The target was bacterial peptide deformylase.

Target sequence: MPEEKILKIETGAENPILRKKCENIRKITPGIKKLIREMVKISLKKGIGLAANQIGKSLRLFVVTLPIGKEYYINTFINPEIIKTAREQIIDKEGCLSLPNFTAGIKRFNDLTLKYLDENERDKNLEASGLLARVIQHEMDHLNGILICDKQI

Starting nanobody, numbered sequentially along the chain: QVQLQESGGGLVQAGGSLRLSCAASGRTFSAYNFGWYRQAPGKEREFVATIRFNGITDYADSVKGRFTISRDNAKNTVYLQMNSLKPEDTAVYYCAAVYAIGEDNLTDEGAYGYWGQGTQVTVSS

In silico complex, binder last:
């Protein structure tokens, strides 16, 4: 089956699509905006974040769909760059849509500052902490071809 | 991180009902998957029920149709409604949690990073 009801998730620690360093997005086209909407939909159903290469697109793009009470924090991060981290690191268990049946303890910075573009090409800075910071680092690793199996404690 | 506290355990006659609660601290409750496990004296801890962040549930065969797991994101609480209780349901019941990052086998206790201290349920014959 070439397509399921939703876009196919790339899986496997040896999958070259997951290991390739993703490319910056030069122009935010209508095709990119469509991709973002599809990524948000998948993330809302299956998790709390998704990187574009997890669905076969080697682009420096990820979304976060973090449930907070009755609502969601939903944001899109284009050409993201972590520009600052705090010293404190926290170990917590993580899974990954691209590594089925795998969960590991992963050490992450508790706080970070992220520079990125939004889908309207505006420059943004975000100070993130706690779970949001953890999700951002998880998705940033995907864009660099890094999987949680590489960082398992 | 999350801290978990179970309550609602106690002594009940066979055929009776109890509702266990698991109160979770923290602002990110809705981003967790939760599970209930139990351990009878001299036995290994075993899976009872799980509920994902999006409400999808699963149950051990031994409790299907009798137990119902639910979550209330507004109250930061997970529930286990236990009906038609049997003496073999006697155990310490534990609540467990893990962030909803990716797909996990939530019936495996190794998937969970956070555990409560447990609450005793005793079913008399």
């Amino acid at each position: 089956m070439p397509e399921e009801k939703i876009l196919k998730i790339e899986t496997g620690a040896e999958n070259p699509i997951l290991r390739k360093k993703c490319e910056n997005i030069r122009k935010i086209t209508p095709g990119i905006k469509k991709l973002i909407r599809e990524m948000v939909k998948i993330s809302l159903k299956k998790g709390i974040g998704l990187a574009a290469n997890q669905i076969g697109k080697s682009l420096r793009l990820f979304v976060v769909t973090l449930p907070i009470g009755k609502e969601y924090y939903i944001n899109t991060f284009i050409n993201p760059e972590i520009i600052k981290t705090a010293r404190e690191q926290i170990i917590d268990k993580e899974g990954c849509l691209s590594l089925p049946n795998f969960t590991a303890g992963i050490k992450r910075f508790n706080d970070l500052t992220l520079k990125y573009l939004d889908e309207n090409e505006r420059d943004k800075n975000l100070e993130a902490s706690g779970l949001l910071a953890r999700v951002i680092q998880h998705e940033m690793d995907h864009l660099n071809g890094i999987l949680i199996c590489d960082k398992q404690i | 991180q999350v801290q978990l506290q179970e309550s609602g355990g106690g002594l009940v006659q066979a055929g009776g009902s109890l509702r266990l609660s698991c109160a979770a601290s923290g602002r990110t409750f809705s981003a967790y998957n939760f599970g209930w496990y139990r351990q009878a004296p001299g036995k290994e801890r075993e899976f009872v029920a799980t509920i994902r962040f999006n409400g999808i549930t699963d149950y051990a065969d031994s409790v299907k149709g009798r137990f119902t797991i639910s979550r209330d994101n507004a109250k930061n609480t997970v529930y286990l409604q236990m009906n038609s209780l049997k003496p073999e349901d006697t155990a310490v019941y534990y609540c467990a949690a893990v962030y909803a990052i990716g797909e996990d086998n939530l019936t495996d206790e190794g998937a969970y990073g956070y555990w409560g201290q447990g609450t005793q349920v005793t079913v008399s014959s």

Every structure and binding outcome here came from computation, and none from measurement.

The first candidate carried N54->W in the binder's CDR2, and predicted binding was weaker than for the starting design. N54 had formed a hydrogen bond to the backbone of target K45. With tryptophan the binder could not be placed reliably, so a poor fit of the bulky ring was only a possible explanation.

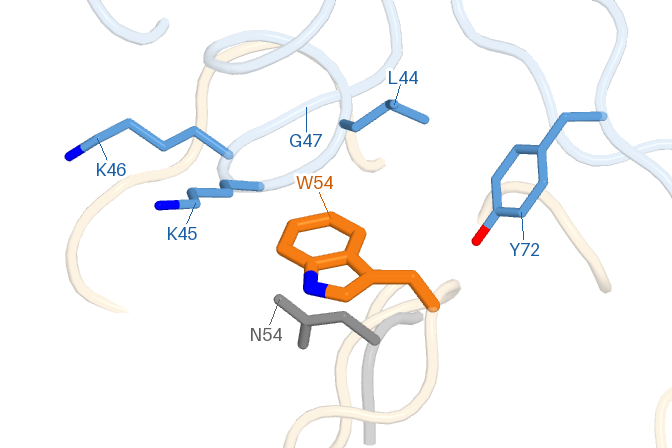
N54->W near target K45 and Y72, with the old side chain in gray, the new one in orange and target residues in blue. Here and below, any dashes link polar atoms that lie close in one sampled model; the text goes by what most predictions agree on, which may be fewer bonds.

Next door in CDR2, F53->M made computed binding go down. The phenyl ring had rested against target K46, G47 and P67. The methionine variant gave no trustworthy arrangement to inspect, but a flexible chain may have covered that surface less well than a flat ring.

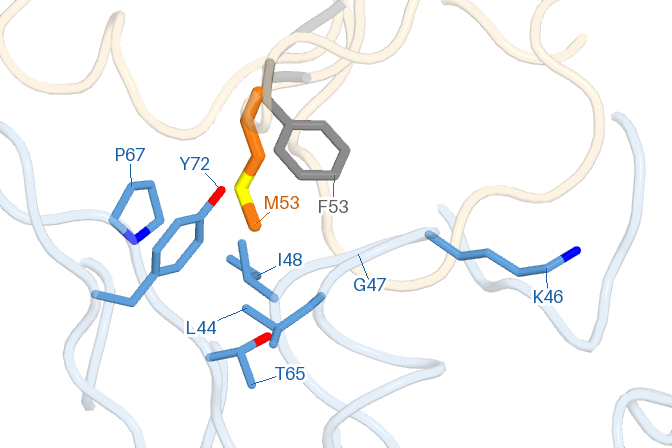
F53->M beside target K46, G47 and P67.

With Y99->T in CDR3, the modelled interaction got much stronger. Tyrosine had lain against target D92, L131 and R134, whereas threonine kept the L131 contact and hydrogen-bonded to the backbone of target K93. A short side chain with its hydroxyl near the main chain probably fitted this space more comfortably. This candidate became the best design so far, and T99 was carried forward.

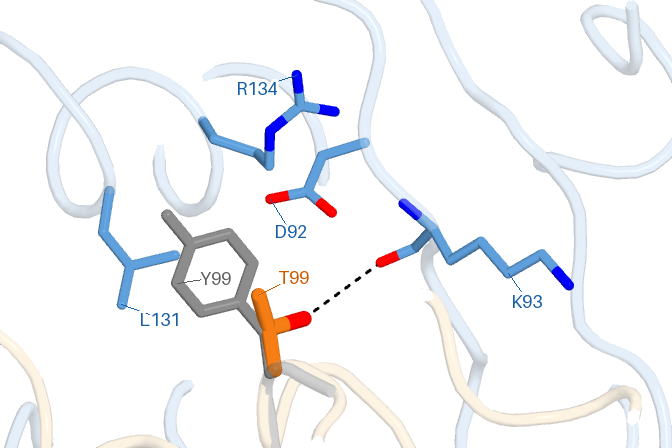
Y99->T among target D92, K93, L131 and R134.

The CDR1 replacement A31->H was predicted to destabilize the complex greatly. Alanine's methyl group had sat against target P67. An imidazole ring may have been too large for so close an approach, although the new model was too uncertain to show this.

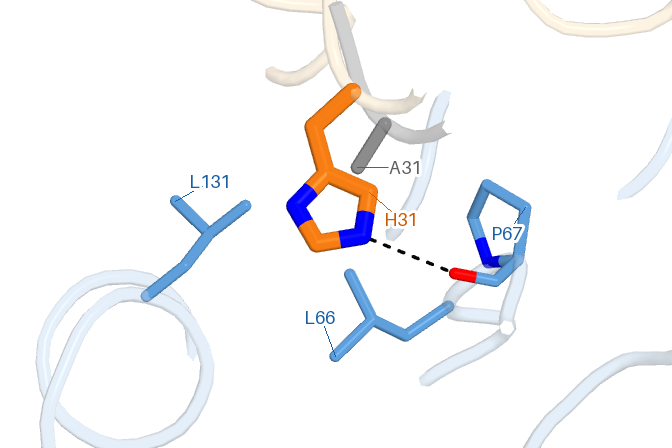
A31->H near target L66, P67 and L131.

Back in CDR2, N54->I weakened predicted binding. Isoleucine still touched target K45, but its hydrocarbon side chain could not reproduce asparagine's hydrogen bond to the backbone there. Together with the tryptophan result, this suggested that a small polar group served the position better than hydrophobic bulk.

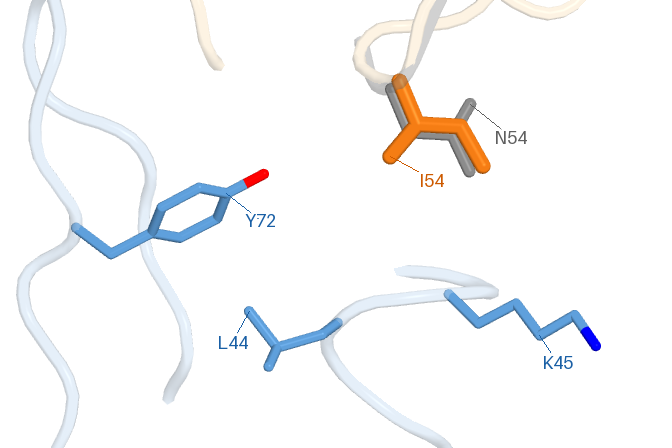
N54->I beside target L44, K45 and Y72.

After G102->S in CDR3, computed binding went down sharply. Glycine had only grazed target K46, G95, C96 and L97. Serine pressed against G95, and the neighbouring binder residue I101 lost its main-chain hydrogen bond to that same glycine. Even a small side chain apparently disturbed the way the two backbones met.

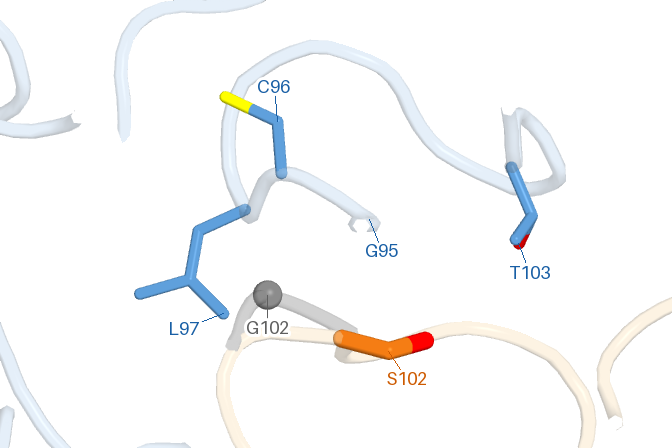
G102->S next to target G95, C96 and L97.

Further along CDR3, G113->W made the modelled interaction weaker. Where glycine had merely brushed target K93, tryptophan lay across target I91, K93 and G105, and binder D104 gained contact with target T103. The added contacts did not explain the decline, though losing glycine's backbone freedom may have carried a cost.

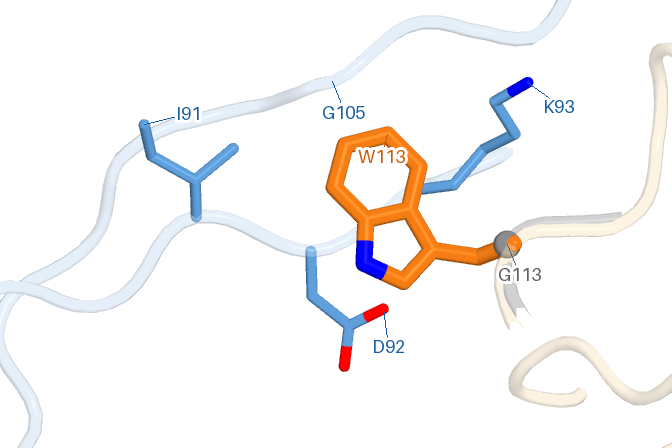
G113->W with target I91, K93 and G105.

The CDR3 replacement E103->Y left predicted binding about the same. Glutamate had leaned on target L97, while tyrosine made only glancing contact with target K46 and L97. A new hydrogen bond from binder N105 to target N101 may have offset the difference. The replacement was not kept.

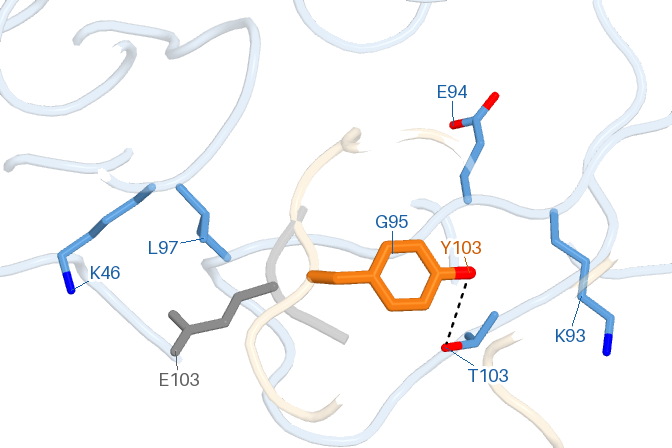
E103->Y near target K46, G95 and L97.

For G113->L, predicted binding was far weaker than for the best design so far. Leucine turned glycine's faint touch on target K93 into packing against D92 and K93, but over in CDR1, binder A31 came away from target P67. Since tryptophan had also cost ground here, added bulk may have interfered with how the binder settled onto the target.

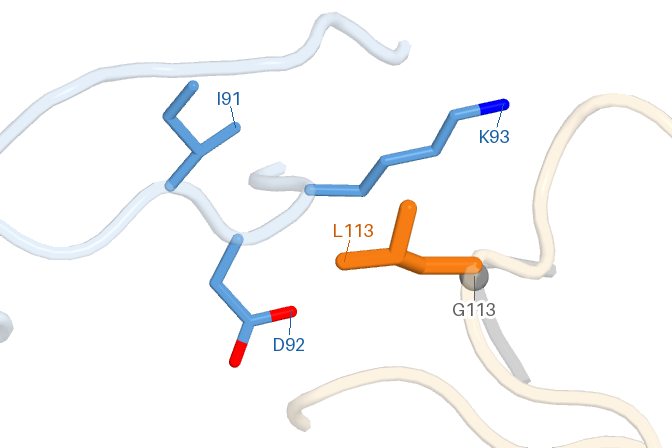
G113->L beside target I91, D92 and K93.

One position earlier, Y112->Q sent computed binding steeply down. Tyrosine had scarcely reached target K93, and glutamine lay against target G105 instead. These contacts did not account for so large an effect; perhaps the aromatic ring had supported the shape of CDR3 itself.

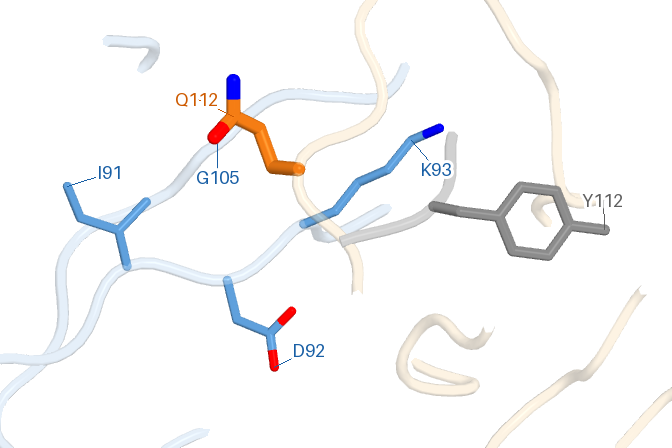
Y112->Q near target K93 and G105, with the old binder laid onto the new pose.

At the end of CDR3, Y114->H was predicted to stabilize the complex. Both rings packed against target D92 and hydrogen-bonded to it. Meanwhile, binder T99 and I101 lost their hydrogen bonds to the backbones of target K93 and G95, so the contacts offered no clear reason for the gain. The smaller imidazole may have suited the carboxylate better. H114 joined T99 in the best design so far.

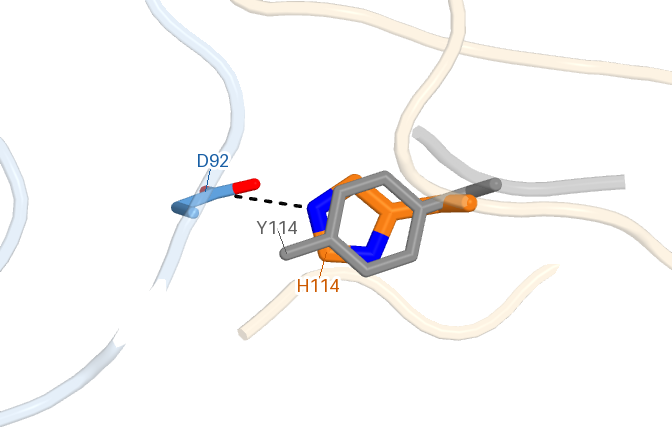
Y114->H facing target D92.

With A100->W in CDR3, the modelled interaction got much weaker. Alanine had skimmed target K46, G47 and I48, whereas tryptophan settled against target E94 and G95. Binder I101 lost its packing with target I48 and E94, and binder F53 traded target K46 for P67. The large indole seemed to win its contacts by displacing well-seated residues.

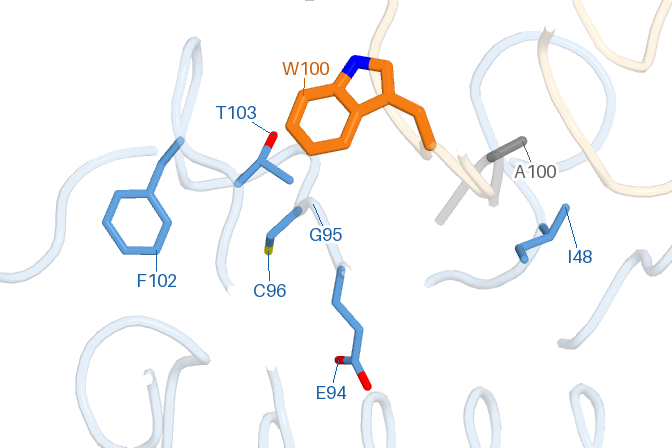
A100->W among target I48, E94 and G95.

Computed binding also went down with A111->Q in CDR3. Alanine had been in only light contact with target K93 and T103, and glutamine both packed against T103 and hydrogen-bonded to it. Binder T99 and I101 also regained their bonds to the target backbone. None of these gains explained the outcome.

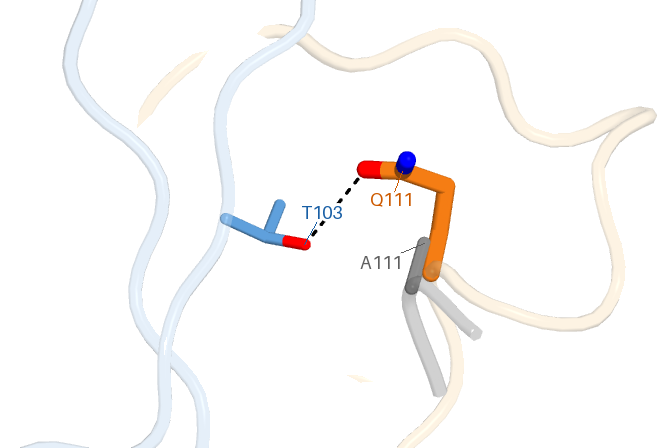
A111->Q beside target T103.

At the same position, A111->E gave weaker predicted binding. Glutamate replaced alanine's light contacts with a hydrogen bond to target T103, the same two backbone bonds returned, and binder E103 met target L97. As with glutamine, the cost of stripping water from a polar group may have exceeded what the new bonds repaid.

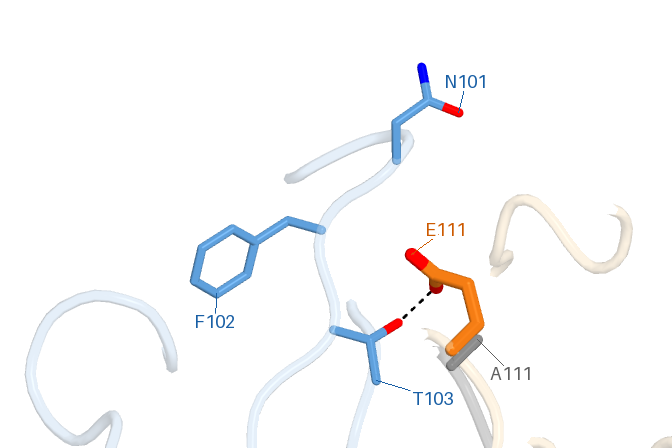
A111->E near target N101, F102 and T103.

The candidate with E103->T showed essentially unchanged computed binding. In the best design so far, glutamate had formed a salt bridge with target K46; the shorter threonine hardly reached target G95 and T103. Binder D104 lost its hydrogen bond to target T103, while binder Y32, T99 and I101 gained bonds to target D92, K93 and G95, respectively. The changes appeared to cancel, and E103 stayed.

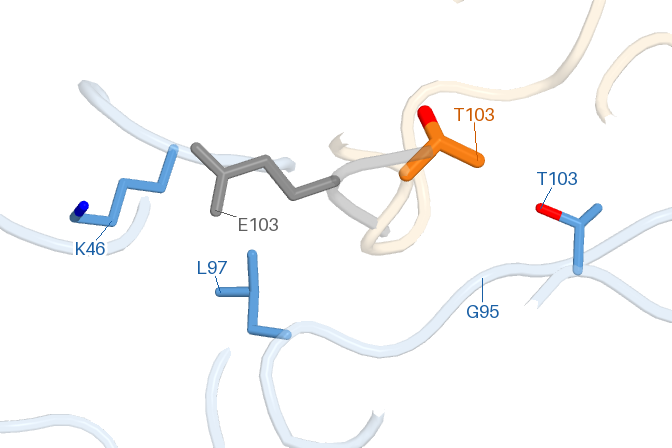
Binder E103->T with target K46, G95, L97 and T103.

In CDR1, S30->R made predicted binding stronger. Arginine preserved serine's packing against target P67 and its hydrogen bond to the G69 backbone, and also reached the backbone of target E71. Its length and multiple donor groups probably suited this stretch of main chain. Elsewhere, binder R27 gained a backbone bond with target G69 and binder A111 closed onto target T103, although binder E103 lost its salt bridge. R30 was carried forward with T99 and H114.

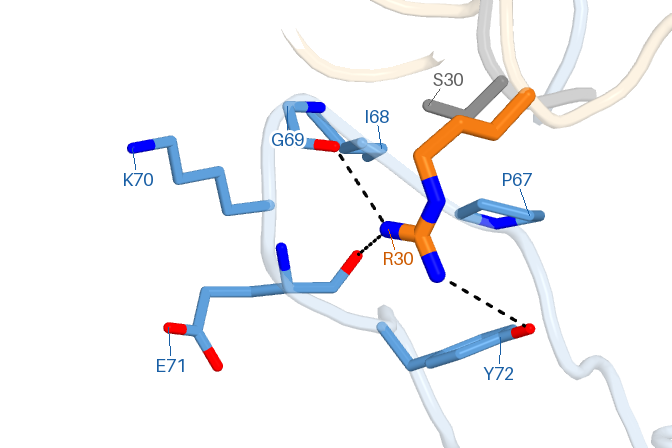
S30->R along target P67, G69 and E71.

On this new background, A111->E was predicted to destabilize the complex. Glutamate retained the packing that alanine now made with target T103 and added a hydrogen bond, while binder I101 recovered its backbone bond to target G95. Once again, extra hydrogen bonds were a poor guide to the ranking, and the position seemed to prefer a small nonpolar group.

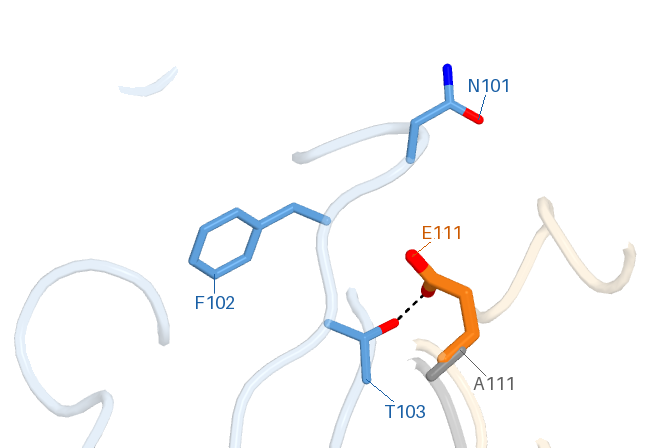
A111->E alongside target N101, F102 and T103.

The CDR1 replacement Y32->F left the modelled interaction about as strong as before. Either ring made only marginal contact with target L131, which suggested that the hydroxyl contributed little. Tyrosine was retained.

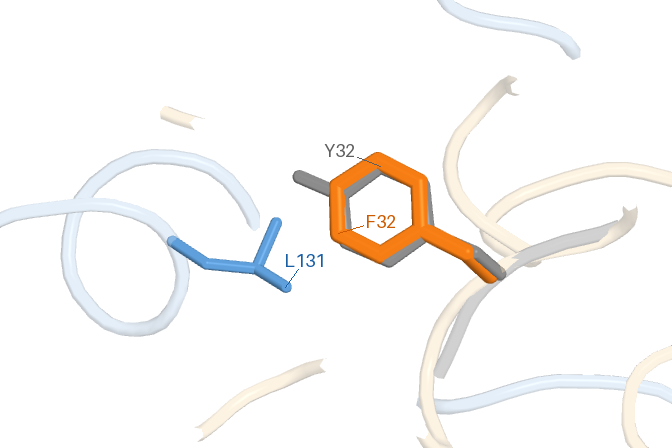
Y32->F near target L131.

The best design overall combined S30->R, Y99->T and Y114->H. Its predicted binding was much stronger than that of the starting nanobody, and its interface was modelled with confidence.

Final sequence: QVQLQESGGGLVQAGGSLRLSCAASGRTFRAYNFGWYRQAPGKEREFVATIRFNGITDYADSVKGRFTISRDNAKNTVYLQMNSLKPEDTAVYYCAAVTAIGEDNLTDEGAYGHWGQGTQVTVSS

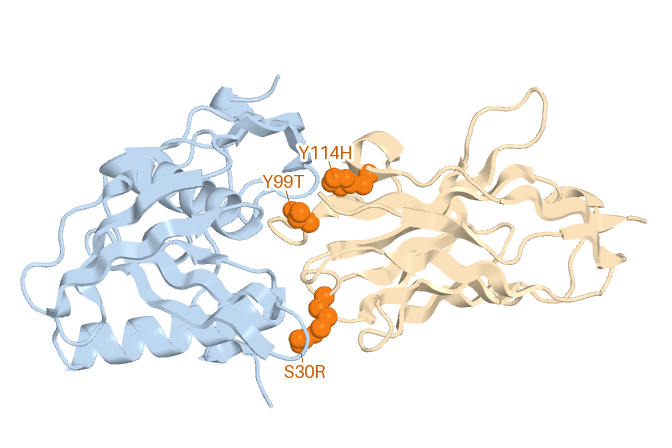
The whole final complex, with the target in pale blue, the binder in pale orange and the side chains that differ from the start as orange spheres.

Against this target, the predictions favored an interface built mainly on CDR3. There, a compact threonine at 99 met target L131, hydrophobic I101 nestled among target I48, E94, R134, V135 and H138, and histidine at 114 hydrogen-bonded to target D92. Binder D104 and the backbone of G110 added bonds to target T103 and K93. In CDR1, the models favored a long hydrogen-bond donor at 30 for the backbone of target G69 and E71, with a small residue at 31 against target P67. In CDR2, they preferred an aromatic ring at 53 against target K46 and G47, and asparagine over hydrophobic residues at 54.

The predictions also favored keeping the binder's A31, A100, G102, A111 and G113 small and Y112 aromatic, while positions 32 and 103 tolerated the replacements tried. The main thing to avoid was enlarging those small residues, which weakened predicted binding even when it added contacts.